User: The target is a bacterial GCN5-related N-acetyltransferase, or possibly one domain of it, and the binder is a 64-residue minibinder.

Target sequence: MSFSRIETERLILRTWRREDLNDFAEMNADLEVMRFFPTTLTSEESNILFDKIVGHFEEKGFGLFALETRETQEFIGFTGLSTITFQAPFSEIIELGWRIIRKYQCRGYATEAANAAKNYAFHKLGFKSLVAFTVPENVASRRVMEKIGMIRNPDEDFDHPRVPQQHPLRRHVLYRVKAS

Starting binder: MIKLSKKEEEEIFKEIFKDFIEYYKSKGKDPNNVKGEKRKEFIRVFKAYYRLFRKYILYGSFLN

In silico complex, binder last:
């Protein structure tokens, strides 16, 4: 059975369409949206990332969902699940993540979307535990993690194994949530 | 900021190149038949792929 969509109060979580390419590229080129990443993305880099997201969904049957508003059907970003491909110091293999365009930030959309993706992961996909991780300075994303019920244990802060030693972005904080 | 050793750069390059070949094939293209304009396209797309995933490898998190 093909995936249809997930509906929340204000949002639709859906699979991606070619029409999303330009909006996705514009989001990934935005300096404020990308402030905790090393650089913004060029259009070609964004298109490659888009292809990888679609491919993950085709291969795994789940992935990162495009977000649109219910009222105006405007693309506002993504949320969802991604398979962790590095050798992590924790056992979970599913990461929860999101990115919201500047215009719609700080309005509860990330929290609303991430909650929906979390519940879908637990109740429809049968995952038992999810992680999210980021650099300590990304306070906004950490707040979203807390609002959706994820818990940080400081003893589980970790250095990302694919980031060179002494790199300033190496240290990450880990948040976890388990199915109830 | 630290500079990567030559060995670390070579290992990252090999990992990304291997992944790129699978990506290129997934787009319906043949990495063993890259001459003329196809070679220029191959190199251009690989450079973009490499820049993207080198950032991803070096910075660890790309979602949050």
């Amino acid at each position: 059975m093909s995936f249809s969509r997930i509906e929340t109060e204000r949002l639709i979580l859906r699979t991606w369409r070619r029409e999303d390419l330009n909006d996705f590229a514009e989001m990934n080129a935005d300096l404020e949206v990308m402030r905790f990443f090393p650089t913004t993305l060029t259009s070609e880099e964004s298109n490659i990332l888009f292809d990888k997201i679609v491919g993950h969904f085709e291969e795994k049957g789940f992935g990162l969902f495009a977000l649109e508003t219910r009222e105006t059907q405007e693309f506002i970003g993504f949320t969802g699940l991604s398979t962790i491909t590095f050798q992590a110091p924790f056992s979970e293999i599913i990461e929860l993540g999101w990115r919201i365009i500047r215009k719609y930030q700080c309005r509860g959309y990330a929290t609303e979307a991430a909650n929906a993706a979390k519940n879908y992961a637990f109740h429809k996909l049968g995952f038992k535990s999810l992680v999210a991780f980021t650099v300590p300075e990304n306070v906004a994303s950490r707040r979203v993690m807390e609002k959706i019920g994820m818990i940080r244990n400081p003893d589980e802060d970790f250095d990302h194994p694919r980031v060179p030693q002494q790199h300033p972005l190496r240290r990450h904080v880990l948040y976890r949530v388990k199915a109830s | 900021m630290i500079k990567l050793s030559k060995k670390e750069e070579e290992e990252i390059f090999k990992e990304i190149f291997k992944d790129f070949i699978e990506y290129y094939k997934s787009k319906g293209k043949d990495p063993n038949n890259v001459k003329g304009e196809k070679r220029k396209e191959f190199i251009r797309v690989f450079k973009a792929y490499y820049r993207l995933f080198r950032k991803y490898i070096l910075y660890g998190s790309f979602l949050n």

What is the site like?

Model: One part is a target helix with charged Glu44, Glu45, Asp51 and Lys52 around hydrophobic Ile48 and Leu49. The binder's two helices lie against it. The binder's C-terminal tail reaches strands carrying target Phe78, Trp98, Arg99 and Phe133, while its N-terminus meets a target loop around Pro164. All structures and binding changes here are computed predictions, not measurements.

User: For the first trial, describe how the S5P, I12L, L63F variant binds compared with the starting design, our initial reference.

Model: It is predicted to bind more tightly, and becomes the reference with all three mutations. In the binder's tail, Leu63 rests on target Leu64, Phe78, Glu95 and Gly97. Phe63 keeps the first two, trades the others for Leu49 and Ser82, and forms a backbone hydrogen bond with target Trp98. Binder Pro5 makes no lasting contact and Leu12 only grazes target Arg162. A larger ring filling a hydrophobic hollow is thus the likeliest explanation, though no mutation is tested alone.

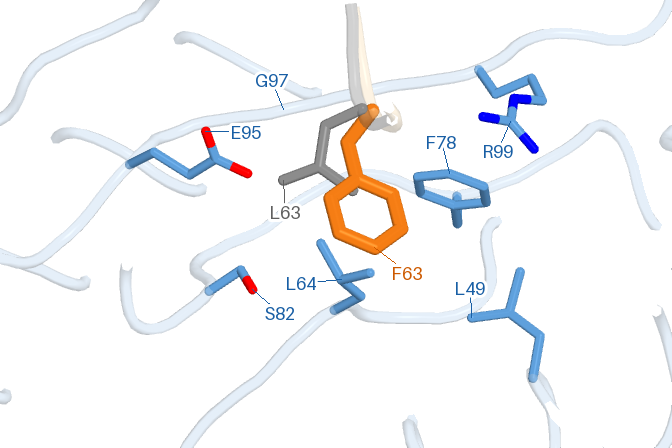
L63F, with the old side chain gray, the new one orange, and target residues including Leu49, Leu64, Phe78 and Ser82 blue. Only one of the repeated predictions is pictured each time, with dashes for its possible hydrogen bonds; the text counts only contacts that most of the models share.

User: In your opinion, do L4V and K27R push affinity up or down?

Model: Down, by prediction, so the reference stays. Near the binder's N-terminus, Val4 sits on target Pro164 as leucine does. In its first helix, Arg27 keeps lysine's salt bridge to target Asp51. Binder Lys55 leaves target Pro38 while binder Asn64 gains a hydrogen bond, so the contacts offer no clear explanation.

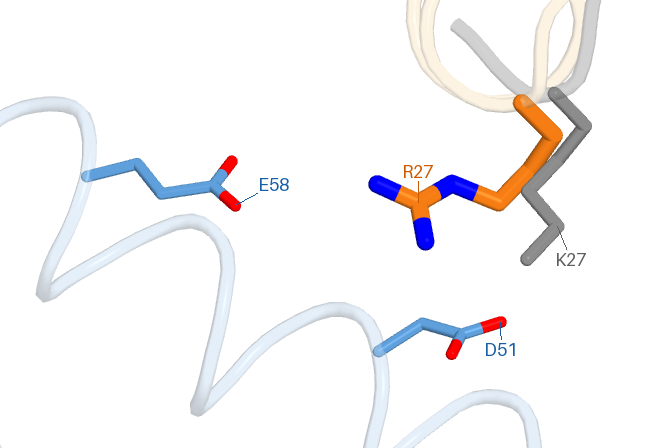
K27R beside target Asp51 and Glu58.

User: Do D19E, F62G and F63A bring about stronger binding than the reference has?

Model: No, predicted binding weakens. Binder Phe62 normally covers target Leu41 and Leu49, but Gly62 only skims other residues as the pose shifts. Ala63 lies against target Trp98, giving up the ring's hydrophobic partners. In the binder's first helix, Glu19 loses aspartate's salt bridge to target Lys52. Removing two rings probably costs buried surface, and the lost bridge may add to that.

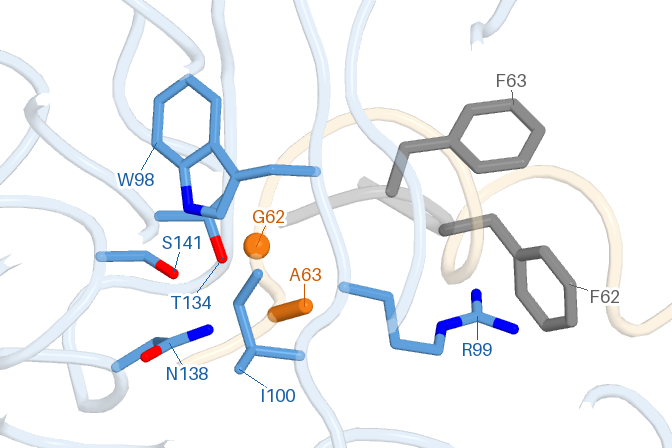
F63A and F62G near target Trp98, Arg99 and Ser141, with the old binder laid onto the new pose.

User: Explain what I2K, V45E and F62S do to binding.

Model: They greatly impair it in the model. Binder Ile2 nestles against target Val163, Pro164 and His167, whereas Lys2 finds no stable partner. Glu45, in the binder's second helix, puts a charge where valine brushes target Glu44 and Ile48. Ser62 abandons target Leu41 and Leu49. Each change places a polar group by a nonpolar surface, so any could contribute.

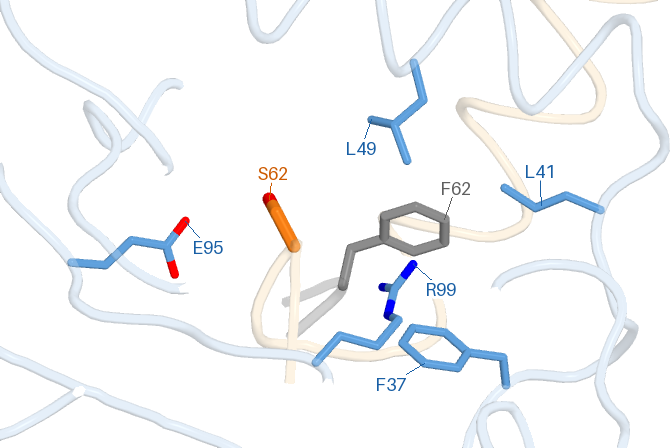
F62S among target Phe37, Leu41, Leu49 and Arg99.

User: What do D19E and Y23G do to the strength of the complex?

Model: They are predicted to weaken it. Binder Tyr23 lies on target Ile48 and hydrogen-bonds to Asp51, its ring and hydroxyl suiting that mixed surface. Glycine does neither and may also loosen the first helix. Glu19 again lacks the bridge to target Lys52, and binder Lys27 and Tyr49 lose their polar links to the same target helix.

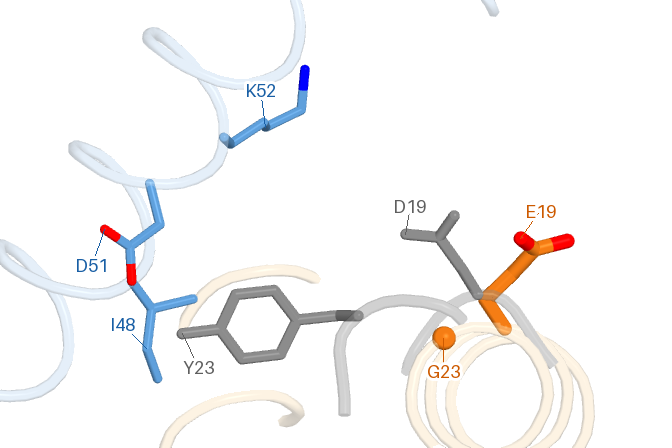
Y23G and D19E facing target Ile48, Asp51 and Lys52.

User: Consider Y59S, F62V and N64Q. Do they raise, lower or preserve binding?

Model: They lower predicted binding. All sit in the binder's tail. Ser59 retains target Pro38 but loses tyrosine's reach to His167 and Leu169. Val62 keeps the backbone bond to target Arg99, yet meets Phe37 instead of Leu41 and Leu49. Gln64 still bonds to target Leu96 but leaves Thr134 and Met145. The missing rings are a plausible cause.

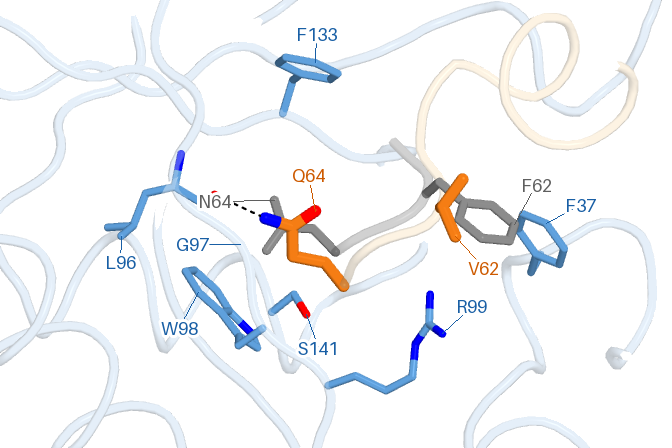
N64Q and F62V with target Phe37, Leu96, Trp98 and Arg99.

User: Describe how the L4G, R51Y variant binds compared with the reference.

Model: It is expected to bind far more weakly. Gly4 loses leucine's contact with target Pro164, and binder Ile2 also comes away from Pro164 and His167. In the binder's second helix, neutral Tyr51 cannot replace arginine's salt bridge to target Glu45. Loosening two separate regions together may explain the size of the drop.

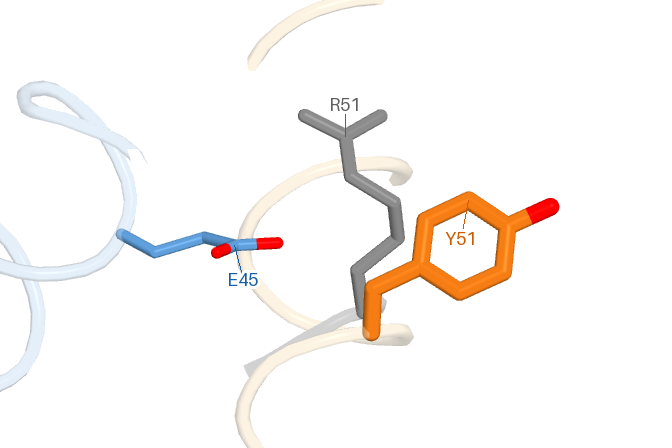
R51Y next to target Glu45.

User: Would you say I2M, Y56R and S61T move affinity up or down?

Model: Neither, it seems: computed affinity is about the same, and the reference stays. Binder Met2 keeps target Val163 and Pro164, though not His167. Position 56 swaps faint contact with target Ser82 and Thr85 for faint contact with Leu49. Thr61 holds target Phe133 but loses Thr134 and the hydrogen bond to His172. Binder Leu4 also slips off Pro164, so the interface appears to absorb some losses.

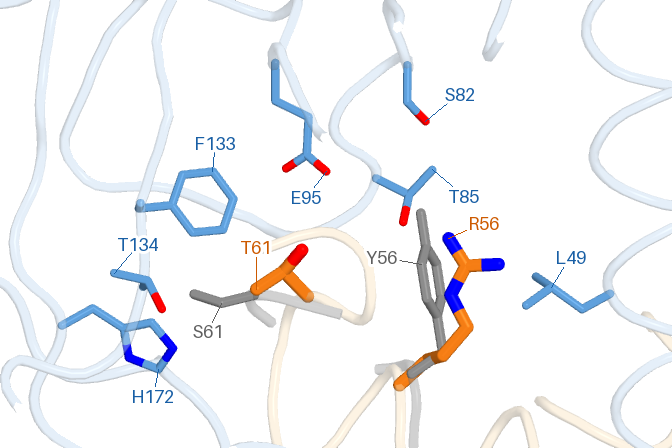
S61T and Y56R with target Leu49, Ser82, Phe133 and His172.

User: Do I2F, Y23M and K27G produce stronger binding?

Model: No, predicted binding weakens sharply. The variant cannot be placed reliably, so its contacts are unknown. It gives up both the Tyr23 hydrogen bond and the Lys27 salt bridge to target Asp51, which may release the binder's first helix. The bulkier Phe2 could also fit poorly by target Pro164.

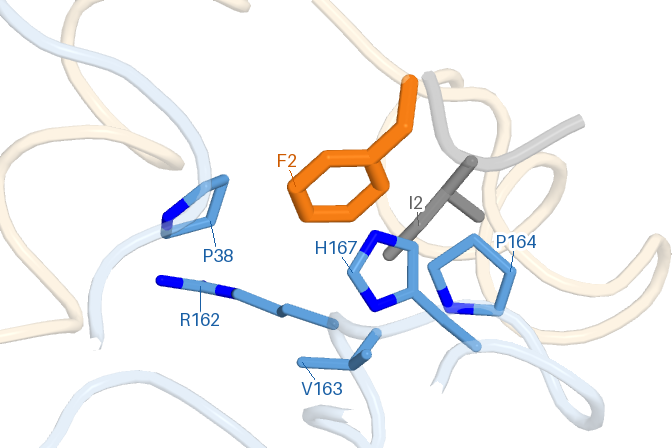
I2F with target Val163, Pro164 and His167.

User: Explain the effect of M1Q and R44P.

Model: They severely impair modelled binding. The binder's first residue only brushes target His167 either way. Pro44 removes arginine's salt bridge to target Glu44, and proline, lacking a backbone NH, may distort the binder's second helix. Binder Tyr23 also moves from target Ile48 and Asp51 to Lys52, suggesting a wider disturbance.

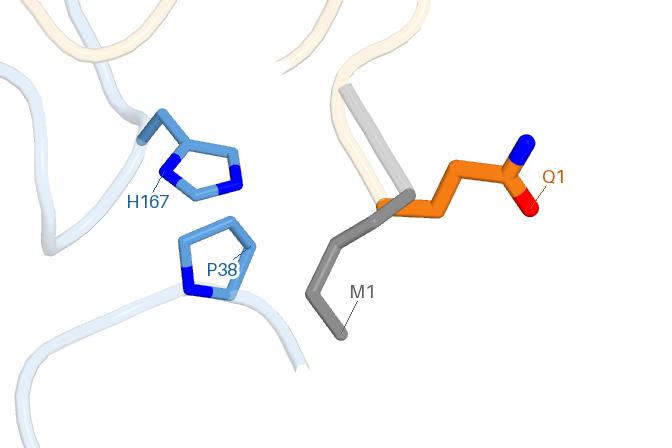
M1Q near target Pro38 and His167.

User: What do V45L and Y56I do to the strength of the complex?

Model: They strengthen it in the prediction, and both carry forward into the new reference. Binder Val45 hardly reaches target Ile48, while the longer Leu45 settles against it. Ile56 stays peripheral, grazing target Leu49 instead of Ser82 and Thr85. In the tail, Phe62 adds target Met34 and Asn64 gains a backbone bond to target Ser141. Better hydrophobic cover of Ile48 is plausible, but the two mutations cannot be separated.

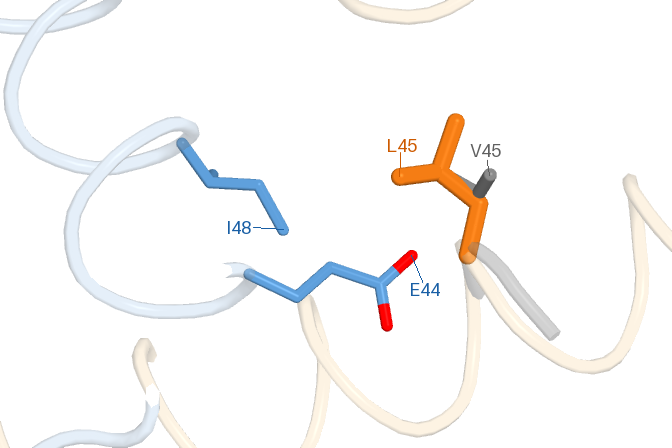
V45L beside target Glu44 and Ile48.

User: Consider R51H, I57L and F62L. Is binding raised, lowered or preserved?

Model: Lowered against the new reference, the model predicts. Binder His51, shorter and mostly uncharged, loses the bridge to target Glu45. Leu57 meets target Arg162 more loosely than isoleucine does. Leu62, like valine earlier, contacts target Phe37 and misses Met34, Leu41 and Leu49, suggesting that hydrophobicity alone does not replace phenylalanine's shape.

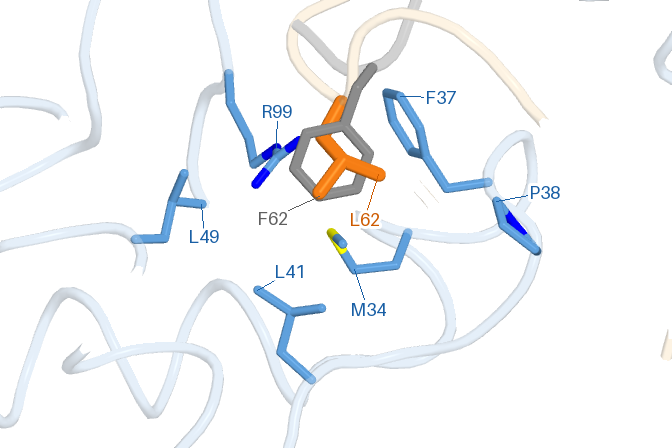
F62L among target Met34, Phe37, Leu41 and Leu49.

User: Describe how the K55A, N64Q variant compares.

Model: It is predicted to bind about as well as the reference, which stays. Binder Ala55 loses lysine's hydrogen bonds to target Thr39 and Thr40 and its bridge to Glu45. Of asparagine's contacts, Gln64 keeps only target Trp98. Binder Arg51 picks up Thr39 and leans on Glu45, which may compensate. Polar contacts can also be worth little overall because they replace bonds to water.

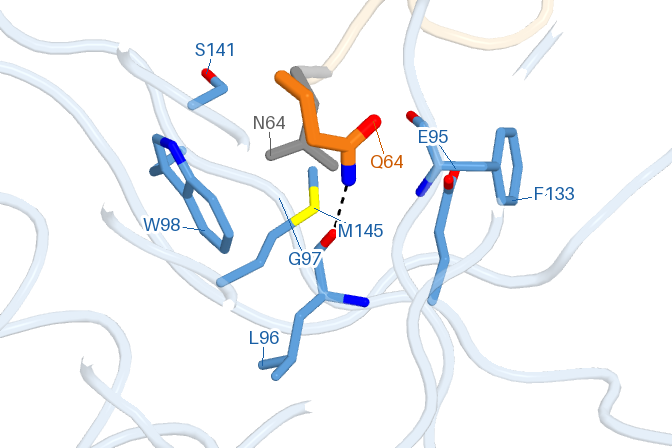
N64Q with target Leu96, Trp98, Ser141 and Met145.

User: Which way do you think L52F, I56T and G60R push affinity?

Model: Far down, as computed. Binder Phe52 meets the same target residues as leucine: Leu41, Glu45, Ile48 and Leu49. Thr56 grazes target Arg162 instead of Leu49. Arg60 replaces glycine's backbone bond to target His160 with contacts on His160 and His172. Meanwhile, binder Leu45, Arg51 and Ser61 lose their respective holds on target Ile48, Glu45 and Phe133. Added bulk may be prying the surrounding interface apart.

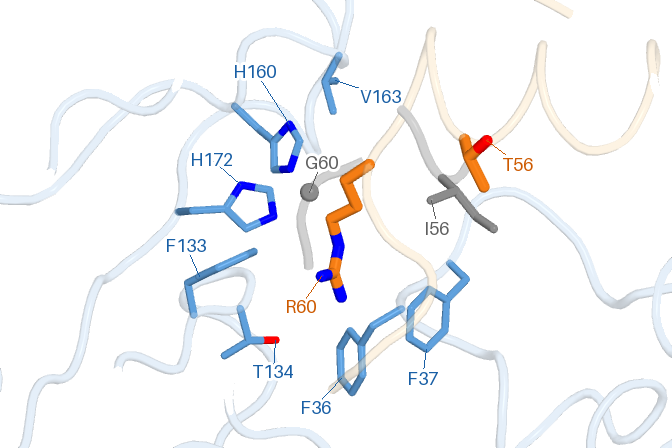
G60R and I56T with target Phe133, His160 and His172.

User: Do Y23H and A48F lead to stronger binding?

Model: No, expected binding is much weaker, and no dependable pose emerges. In the reference, the small binder Ala48 sits against target Glu44, where a ring may not fit. Histidine may also fail to span target Ile48 and Asp51 as binder Tyr23 does.

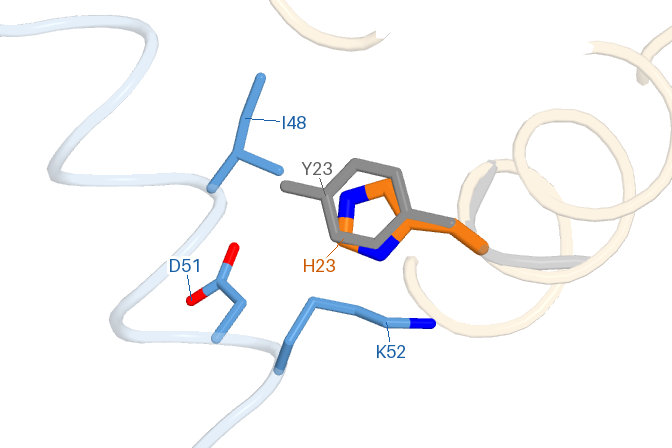
Y23H by target Ile48, Asp51 and Lys52, with the variant laid onto the earlier design's pose.

User: Explain what K3V, L4K and A48W do to binding.

Model: They heavily impair predicted binding, again leaving the pose uncertain. In the reference, binder Lys3 skims target Pro164 and Leu4 rests on it, a nonpolar contact less suited to lysine. Tryptophan at binder position 48 could crowd target Glu44, as suspected for phenylalanine, although neither is tested alone.

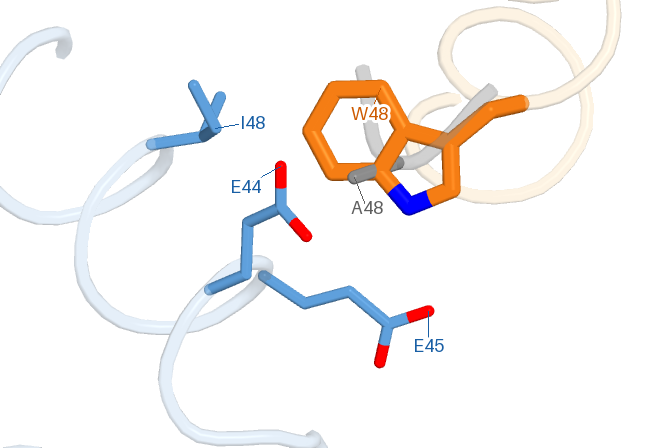
A48W with target Glu44, Glu45 and Ile48.

User: Which design is best overall?

Model: The one carrying S5P, I12L, V45L, Y56I and L63F. It is predicted to bind far better than the start, with a confidently modelled interface.

Final binder: MIKLPKKEEEELFKEIFKDFIEYYKSKGKDPNNVKGEKRKEFIRLFKAYYRLFRKIILYGSFFN

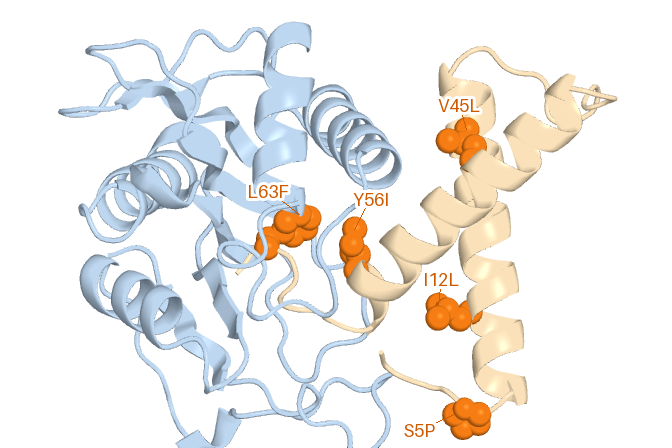
The whole final complex, with the target pale blue, the binder pale orange, and side chains that differ from the start as orange spheres.

User: What does this target want from a binder?

Model: Since mutations come in groups, individual roles are inferred. In the binder's tail, the predictions favor aromatic rings: Phe62 on target Met34, Leu41 and Leu49, Phe63 by target Leu64 and Phe78, and probably Tyr59 by target Pro38 and His167. Along the binder's helices, they favor Tyr23, Leu45 and Leu52 around target Ile48, flanked by positive Lys27, Arg44 and Arg51 facing target Asp51, Glu44 and Glu45. Binder positions 2 and 4 suit medium-sized nonpolar side chains against target Pro164, while 55, 56, 61 and 64 appear more forgiving.

The predictions favor keeping binder Ala48 and Gly60 small, and avoiding proline in the second helix, charges on the hydrophobic contacts, and smaller replacements for the rings at binder positions 23, 62 and 63.